# Designing a minibinder against 3,4-dihydroxy-2-butanone 4-phosphate synthase

The target was 3,4-dihydroxy-2-butanone 4-phosphate synthase from Haemophilus influenzae, an enzyme of riboflavin biosynthesis.

Target sequence: MNQSILSPFGNTAEERVLNAINAFKNGTGVLVLDDEDRENEGDLIFPAETITPEQMAKLIRYGSGIVCLCITDERCQQLDLPSMVEHNNSVNKTAFTVTIEAAKGVSTGVSAADRVTTIQTAIADNAVPTDLHRPGHVFPLRAVNGGVLTRRGHTEASVDLARLAGFKEAGVICEITNDDGTMARTPDIVEFAKKFGYSVLTIEDLVEYRLANNI

The site consisted mostly of loops, including target residues 63–66, 104–108 and 135–137, with F139 and E175 on strands. The binder had 66 residues and three helices.

Starting design: RSPMLELQEERAEEARERLKDPDLDPRARATIEVGLREWDALTPEEQEELADEFVRNAARHMLGGR

Co-folded model of the target and the binder:
């Protein structure tokens, strides 16, 4: 990871992580870069508990349009959601069978407001499987137990960051794309973050922070 | 026709039916009204393209890892 390009967002792993935690607490989002030898992508992440329709609209506008709700294995079991490895599924029908929609209170399900309603329905303390229709327009992803210390994914990072910020263990993520449809890489993500005032950190930063603080 | 467009149309119709209930929760009513307004502002061609784009992006997402 090129650490000098990230200095505007903090000079150390600890600083970048603390800035990201504070961003969440202040009702804003963060950009998380994964390892160069993994996806080498940047996701815009918000805590599921606090995400607003305006923030969701930003994900839809500047991301791939595929908005994922990252939740714990316990939440997946509570909602009767399939335990699937997301990168092993290759067909349109499989994508539909893993998606969700709020059963009530949405229109088509695709709007920013509808996706927020679906997310709020899914993370409610008393949520049950019948609160959700399948399929829908939100993609649940299961974060593995242990978070980024066990799997170095954006899924785990979003749940870890939400927890560290004092919110429910649930994050909303969407990969950022360039205007030409290509995936945004580190330089593009840095420019995006400066333009919109988001914090930036890496999965490695979060791993280092968690290990150093035993959390 | 795209299965996703059919889903979106079915959800929109269901939502219009729910708006007829005078006891519908005010927050749910507001959300449905915003979503239907945005949907109805699209031409049929734009609605179909939205659905097709969603399907293509969903398929690509399922091939990748997070």
């Amino acid at each position: 990871m090129n650490q000098s390009i990230l200095s505007p967002f903090g000079n150390t792993a600890e600083e970048r992580v603390l800035n990201a935690i504070n961003a969440f607490k202040n009702g804003t989002g963060v950009l998380v870069l994964d390892d160069e030898d993994r996806e080498n992508e940047g996701d815009l992440i918000f805590p599921a508990e606090t995400i607003t329709p305006e923030q969701m609209a930003k994900l839809i506008r500047y991301g791939s349009g595929i908005v994922c709700l990252c939740i714990t294995d316990e939440r997946c079991q509570q909602l009767d959601l399939p335990s699937m490895v997301e990168h092993n599924n290759s067909v349109n029908k499989t994508a539909f069978t893993v998606t969700i929609e709020a059963a009530k209170g949405v229109s088509t399900g695709v709007s920013a407001a509808d996706r927020v309603t679906t997310i709020q329905t899914a993370i409610a303390d008393n949520a049950v499987p019948t609160d959700l229709h399948r399929p829908g327009h939100v993609f649940p992803l299961r974060a593995v137990n242990g978070g980024v210390l066990t799997r170095r994914g954006h899924t785990e990072a979003s749940v870890d960051l939400a927890r560290l910020a004092g919110f429910k263990e649930a994050g909303v993520i969407c990969e950022i794309t360039n205007d030409d449809g290509t995936m945004a890489r580190t330089p593009d993500i840095v420019e995006f973050a400066k333009k919109f005032g988001y914090s930036v950190l890496t999965i490695e930063d979060l791993v280092e922070y968690r290990l150093a603080n035993n959390i | 026709r795209s299965p996703m467009l059919e889903l979106q149309e079915e959800r929109a119709e269901e939502a219009r039916e729910r708006l007829k209930d005078p006891d519908l929760d005010p927050r749910a009513r507001a959300t449905i009204e915003v979503g239907l307004r945005e949907w109805d502002a699209l031409t049929p061609e734009e609605q179909e393209e939205l659905a097709d784009e969603f399907v293509r992006n969903a398929a690509r997402h399922m091939l990748g890892g997070r």

All structures and outcomes here came from a structural model and remain unverified predictions. Each mutant was made from, and compared with, the running best, initially the starting design.

## 1. A15F, E38Q, R66H

With A15F, E38Q and R66H, the mutant was expected to be a far weaker binder. It could not be placed reliably on the target. Binder A15 had rested against target S107, E38 had grazed target S111, and R66 had formed salt bridges with target D43 and E175. Crowding by phenylalanine or loss of arginine's charge were plausible causes.

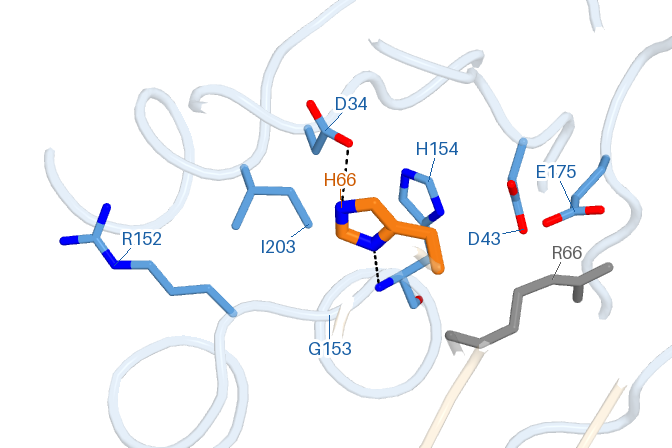
R66H near target D43 and E175, with the old side chain gray, the new one orange and target residues blue. These views use one predicted model apiece and draw its polar contacts as dashes; a bond that most other predictions lack is treated as absent in the text.

## 2. M4I, V34T, N57R

M4I, V34T and N57R also gave what was expected to be a much weaker binder. Isoleucine 4 kept methionine's packing on target F96 but lost target H137. Binder position 34 had no lasting contact either way. R57 retained asparagine's backbone hydrogen bond to target S64 and packing on target I66, and added packing on S64. These modest changes did not explain so large a drop.

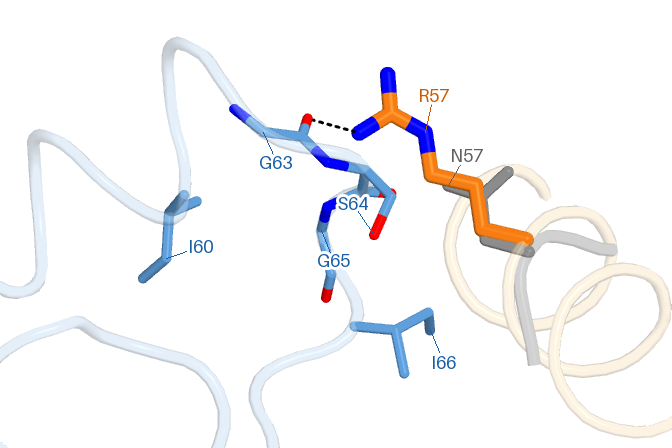
N57R beside target G63, S64 and I66.

## 3. M4E, T31N, N57R

The mutant carrying M4E, T31N and N57R was expected to be a stronger binder, and became the running best. Binder E4 replaced methionine's packing with a hydrogen bond to target H137, while binder Q8 lost its own bond there. N31 traded packing on target A113 for hydrogen bonds to target D114 and the G105 backbone. R57 now reached the backbone of target G63 as well as S64, and binder E14 bonded to target H133.

Polar side chains seemed to suit these exposed loops, although N57R, shared with mutant 2, evidently did not guarantee a gain.

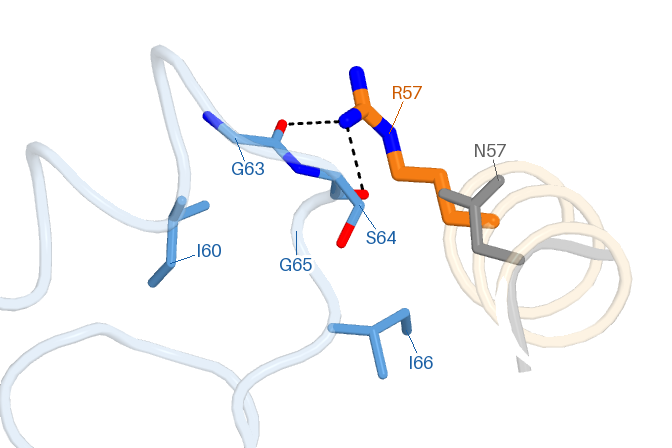
N57R with target G63, S64 and I66.

## 4. A15G

A15G alone was expected to make a weaker binder. Alanine's methyl group had packed against target S107, whereas glycine only brushed target V106. Binder M62 also lost target F96. Glycine may have cost both packing and helix stability in this background.

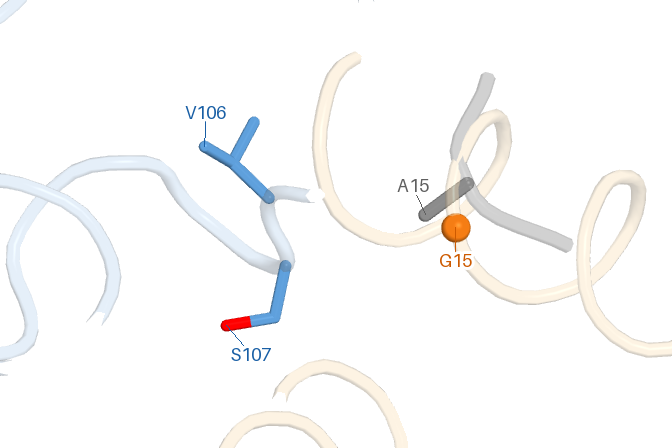
A15G opposite target V106 and S107.

## 5. E14D, A15G, N31H

A far weaker binder was expected from E14D, A15G and N31H. No dependable binding arrangement emerged. The swaps shortened the binder's link to target H133, removed the methyl against target S107, and replaced the amide bonded to target G105 and D114. Their effects could not be separated.

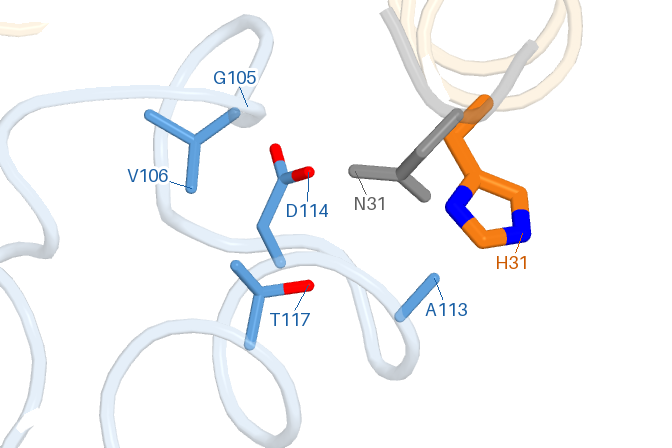
N31H near target G105 and D114.

## 6. N31E

N31E by itself was expected to give a much weaker binder. Its position on the target became uncertain. Asparagine can donate hydrogen bonds, as suited target G105 and D114. Glutamate normally cannot, and its negative charge probably repelled D114.

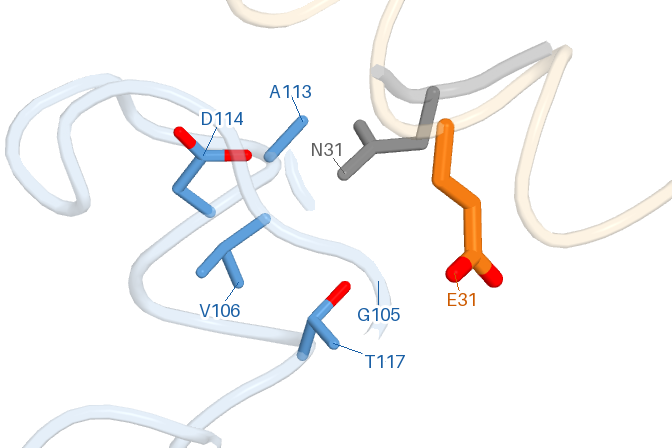
N31E facing target G105 and D114.

## 7. R11N, R57A, R66Y

Together, R11N, R57A and R66Y were expected to yield a weaker binder. At binder position 11, asparagine contacted target T108 but lost the salt bridge to target E101 and the bond to the target P135 backbone. A57 kept only its packing on target I66. Y66 packed on target C68 and L141, giving up salt bridges to target E41, D43 and E175. Removing arginines from this largely acidic surface probably contributed.

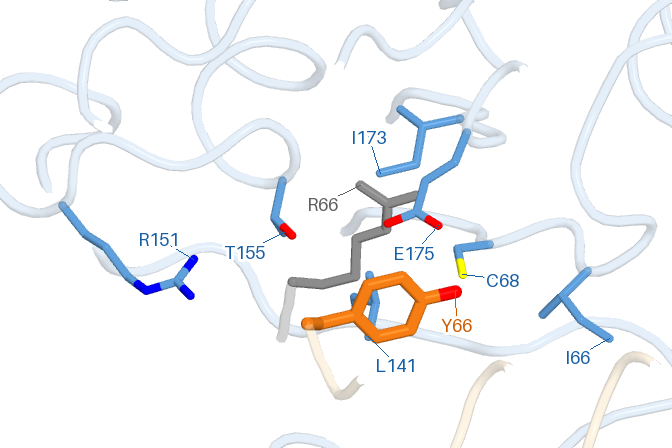
R66Y among target C68, L141 and E175.

## 8. L50F, A58E, R66Q

The L50F, A58E and R66Q mutant was expected to be a far weaker binder. The model found no convincing placement. Binder L50 had only skimmed target V110. A58 had lain near target I66, F96 and F139, a hydrophobic patch likely to disfavor glutamate, and glutamine could not replace R66's salt bridges.

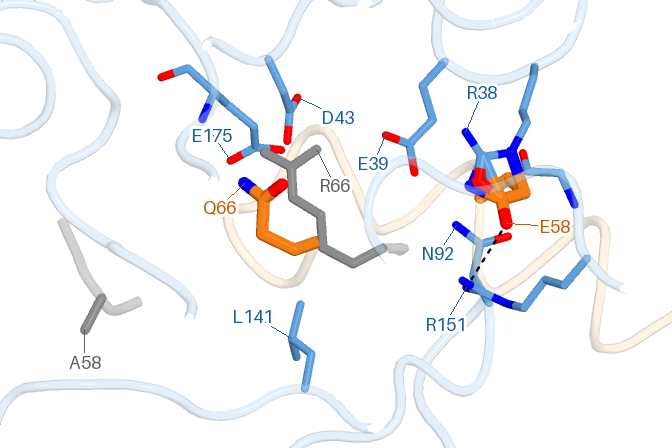
R66Q and A58E, with target E39, D43, L141 and E175.

## 9. E4F, L36Y, R57K

E4F, L36Y and R57K likewise led to a design expected to be a much weaker binder. Its docking was unresolved. Phenylalanine could not reproduce binder E4's hydrogen bond to target H137, and tyrosine added bulk where L36 met target S107. Lysine kept R57's charge but lacked the branched tip that had bonded to target G63 and S64.

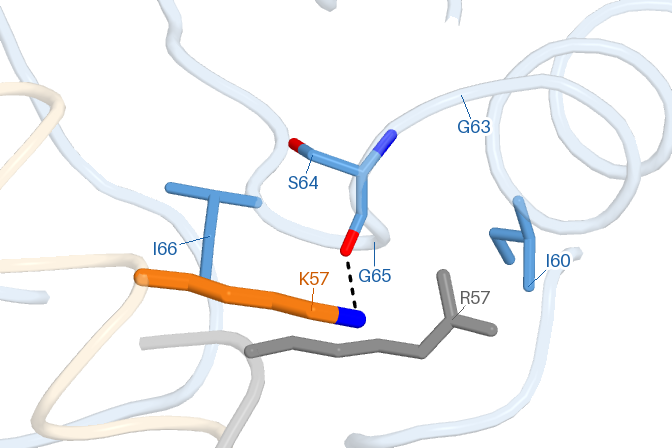
R57K beside target G63 and S64.

## 10. L50E

With L50E alone, the design was expected to be a far weaker binder. Leucine's marginal contact with target V110 disappeared. Elsewhere, binder A58 gained target F139, but E14 lost target H133, R18 lost target K104, and N31 lost target G105. The effect appeared indirect, perhaps a shift in how the helices sat.

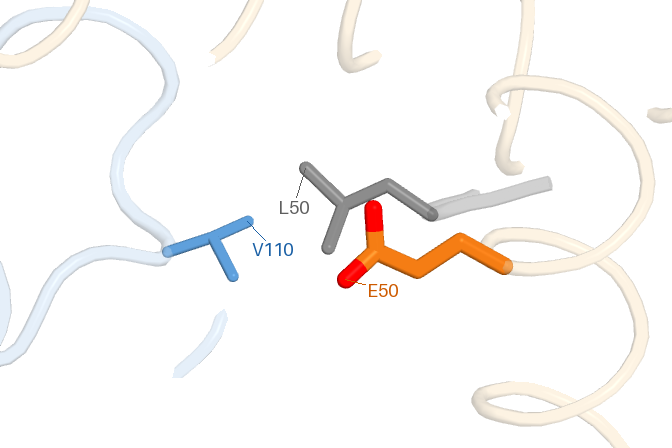
L50E near target V110.

## 11. R18E, R37A, H61I

A stronger binder was expected from R18E, R37A and H61I, and this mutant became the running best. Binder R18 had placed a positive charge beside target K104. Glutamate removed that mismatch, kept the packing and bonded to the target G105 backbone. Position 37 made no persistent contact before or after.

Binder I61 extended histidine's packing on target I66 to S64 and E175. Nearby, binder A58 gained target I66 and F139, and M62 gained target M84, although F54 lost target V110. Both charge matching and closer packing may have helped.

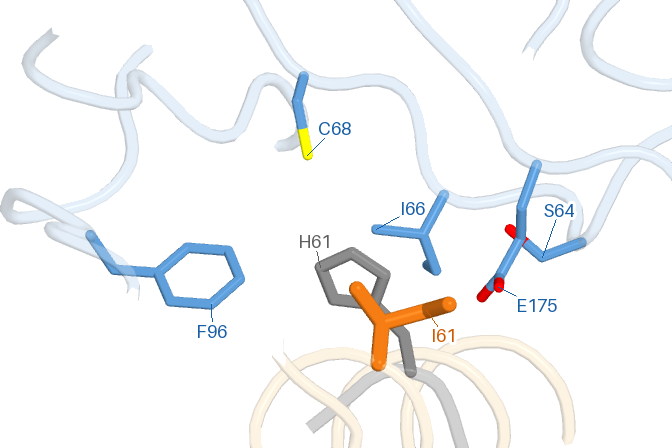
H61I against target S64, I66 and E175.

## 12. R11L, E18A, R66Y

R11L, E18A and R66Y were expected to produce a weaker binder. Binder L11 still packed on target E101 and T108, but lost the salt bridge and the bond to target P135. A18 no longer reached target K104 or G105. Y66 packed on target E175 without arginine's salt bridges. As in mutant 7, packing apparently could not replace charge pairing.

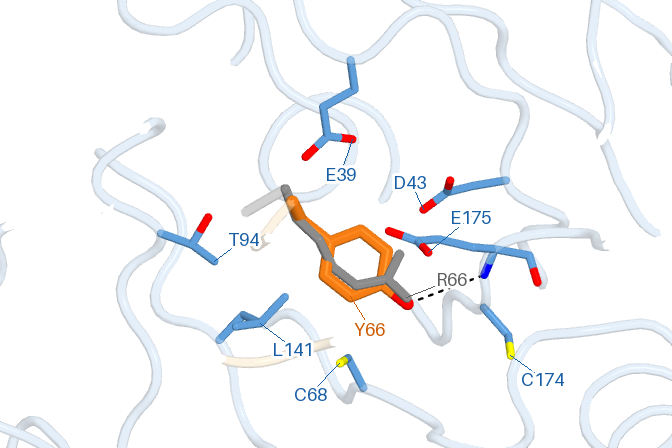
R66Y near target D43, C68 and E175.

## 13. G35S

The single swap G35S was expected to make a weaker binder. Glycine had grazed target S107, and serine also brushed target S111 and D114 without forming a hydrogen bond. Space may have been too tight for a side chain.

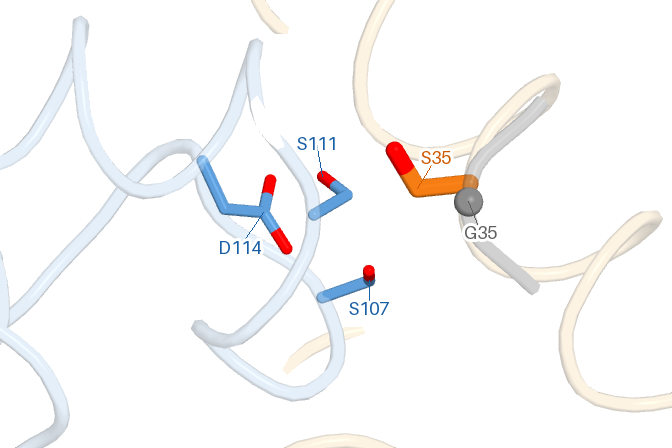
G35S opposite target S107, S111 and D114.

## 14. L50D

The L50D mutant was expected to be a stronger binder, and became the running best. Like glutamate in mutant 10, aspartate gave up leucine's faint contact with target V110 and made no steady new one. The contacts did not explain these opposite outcomes, which arose in different backgrounds.

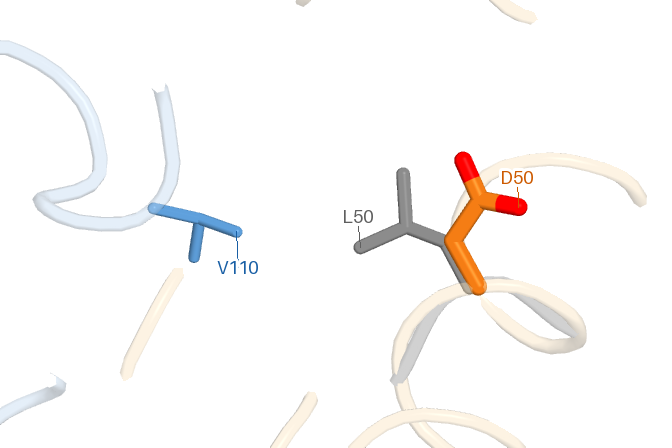
L50D near target V110.

## 15. E10R, A15G, A59E

With E10R, A15G and A59E, the mutant was expected to be a comparable binder, so the running best stayed. Binder positions 10 and 59 had no stable target contacts before or after. G15 again lost packing on target S107, while binder A12 gained a backbone-to-backbone hydrogen bond with S107, possibly compensating.

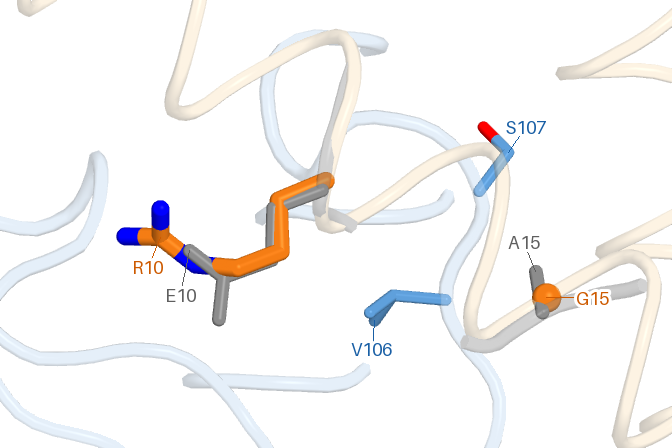
A15G and E10R, with target V106 and S107.

## 16. E10R, A15G, V34A

E10R, A15G and V34A were expected to leave an about equally strong binder, and were not kept. Binder positions 10 and 34 still lacked lasting contacts, and G15 only grazed target V106. No compensating bond appeared, so the cost of A15G seemed to depend on the surrounding sequence.

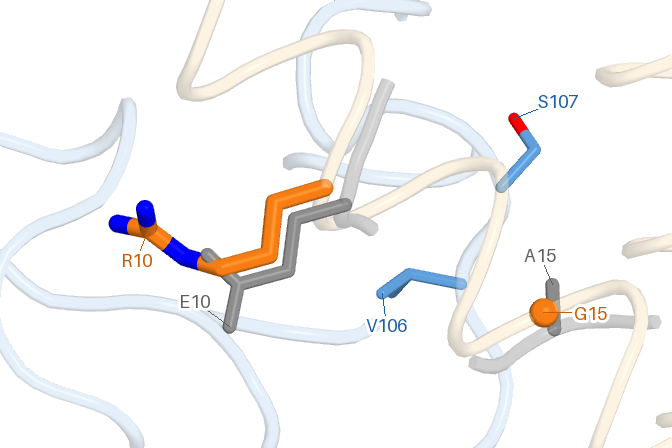
A15G and E10R, shown with target V106 and S107.

## 17. Q8N

Q8N was expected to give a weaker binder. Glutamine had packed on target T108 and V110, whereas the shorter asparagine hydrogen-bonded to target H137. Since binder E4 already bonded to H137, the lost packing was probably worth more.

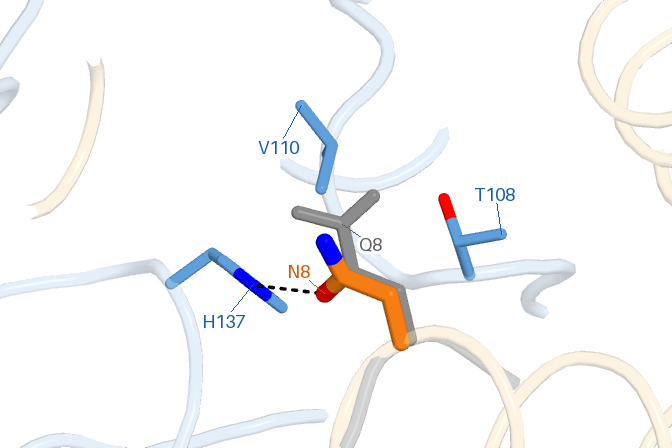
Q8N among target T108, V110 and H137.

## What the predictions favor

The overall best was mutant 14, carrying M4E, R18E, T31N, R37A, L50D, N57R and H61I. It was expected to be a far stronger binder than the starting design, with a confidently modelled interface.

Final design: RSPELELQEERAEEAREELKDPDLDPRARANIEVGLAEWDALTPEEQEEDADEFVRRAARIMLGGR

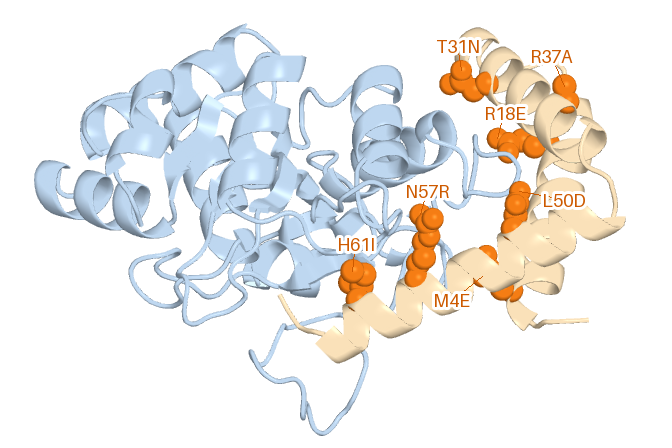
The final complex, with the target pale blue, the binder pale orange and side chains that differ from the start as orange spheres.

On the first helix, the predictions favored polar partners: binder E4 for target H137, R11 for target E101 and P135, E14 for target H133, and E18 beside target K104. Binder Q8 supplied the reach to pack on target T108 and V110.

Hydrophobic side chains carried much of the rest. Binder I32, L36 and W39 covered target loop 105–108, while F54, A58, I61 and M62 covered the patch around target I66, F96 and F139. Binder R57 bonded to the neighboring target S64 backbone.

Small residues suited binder positions 15 and 35, and aspartate was favored at 50 for unclear reasons. Binder N31 and R66 were not among the final design's steady contacts, yet every mutant replacing either fared worse, though R66 was never changed alone. The predictions argued against glutamate at binder positions 31 and 50, serine at 35, shortening Q8, and stripping several charged contacts at once.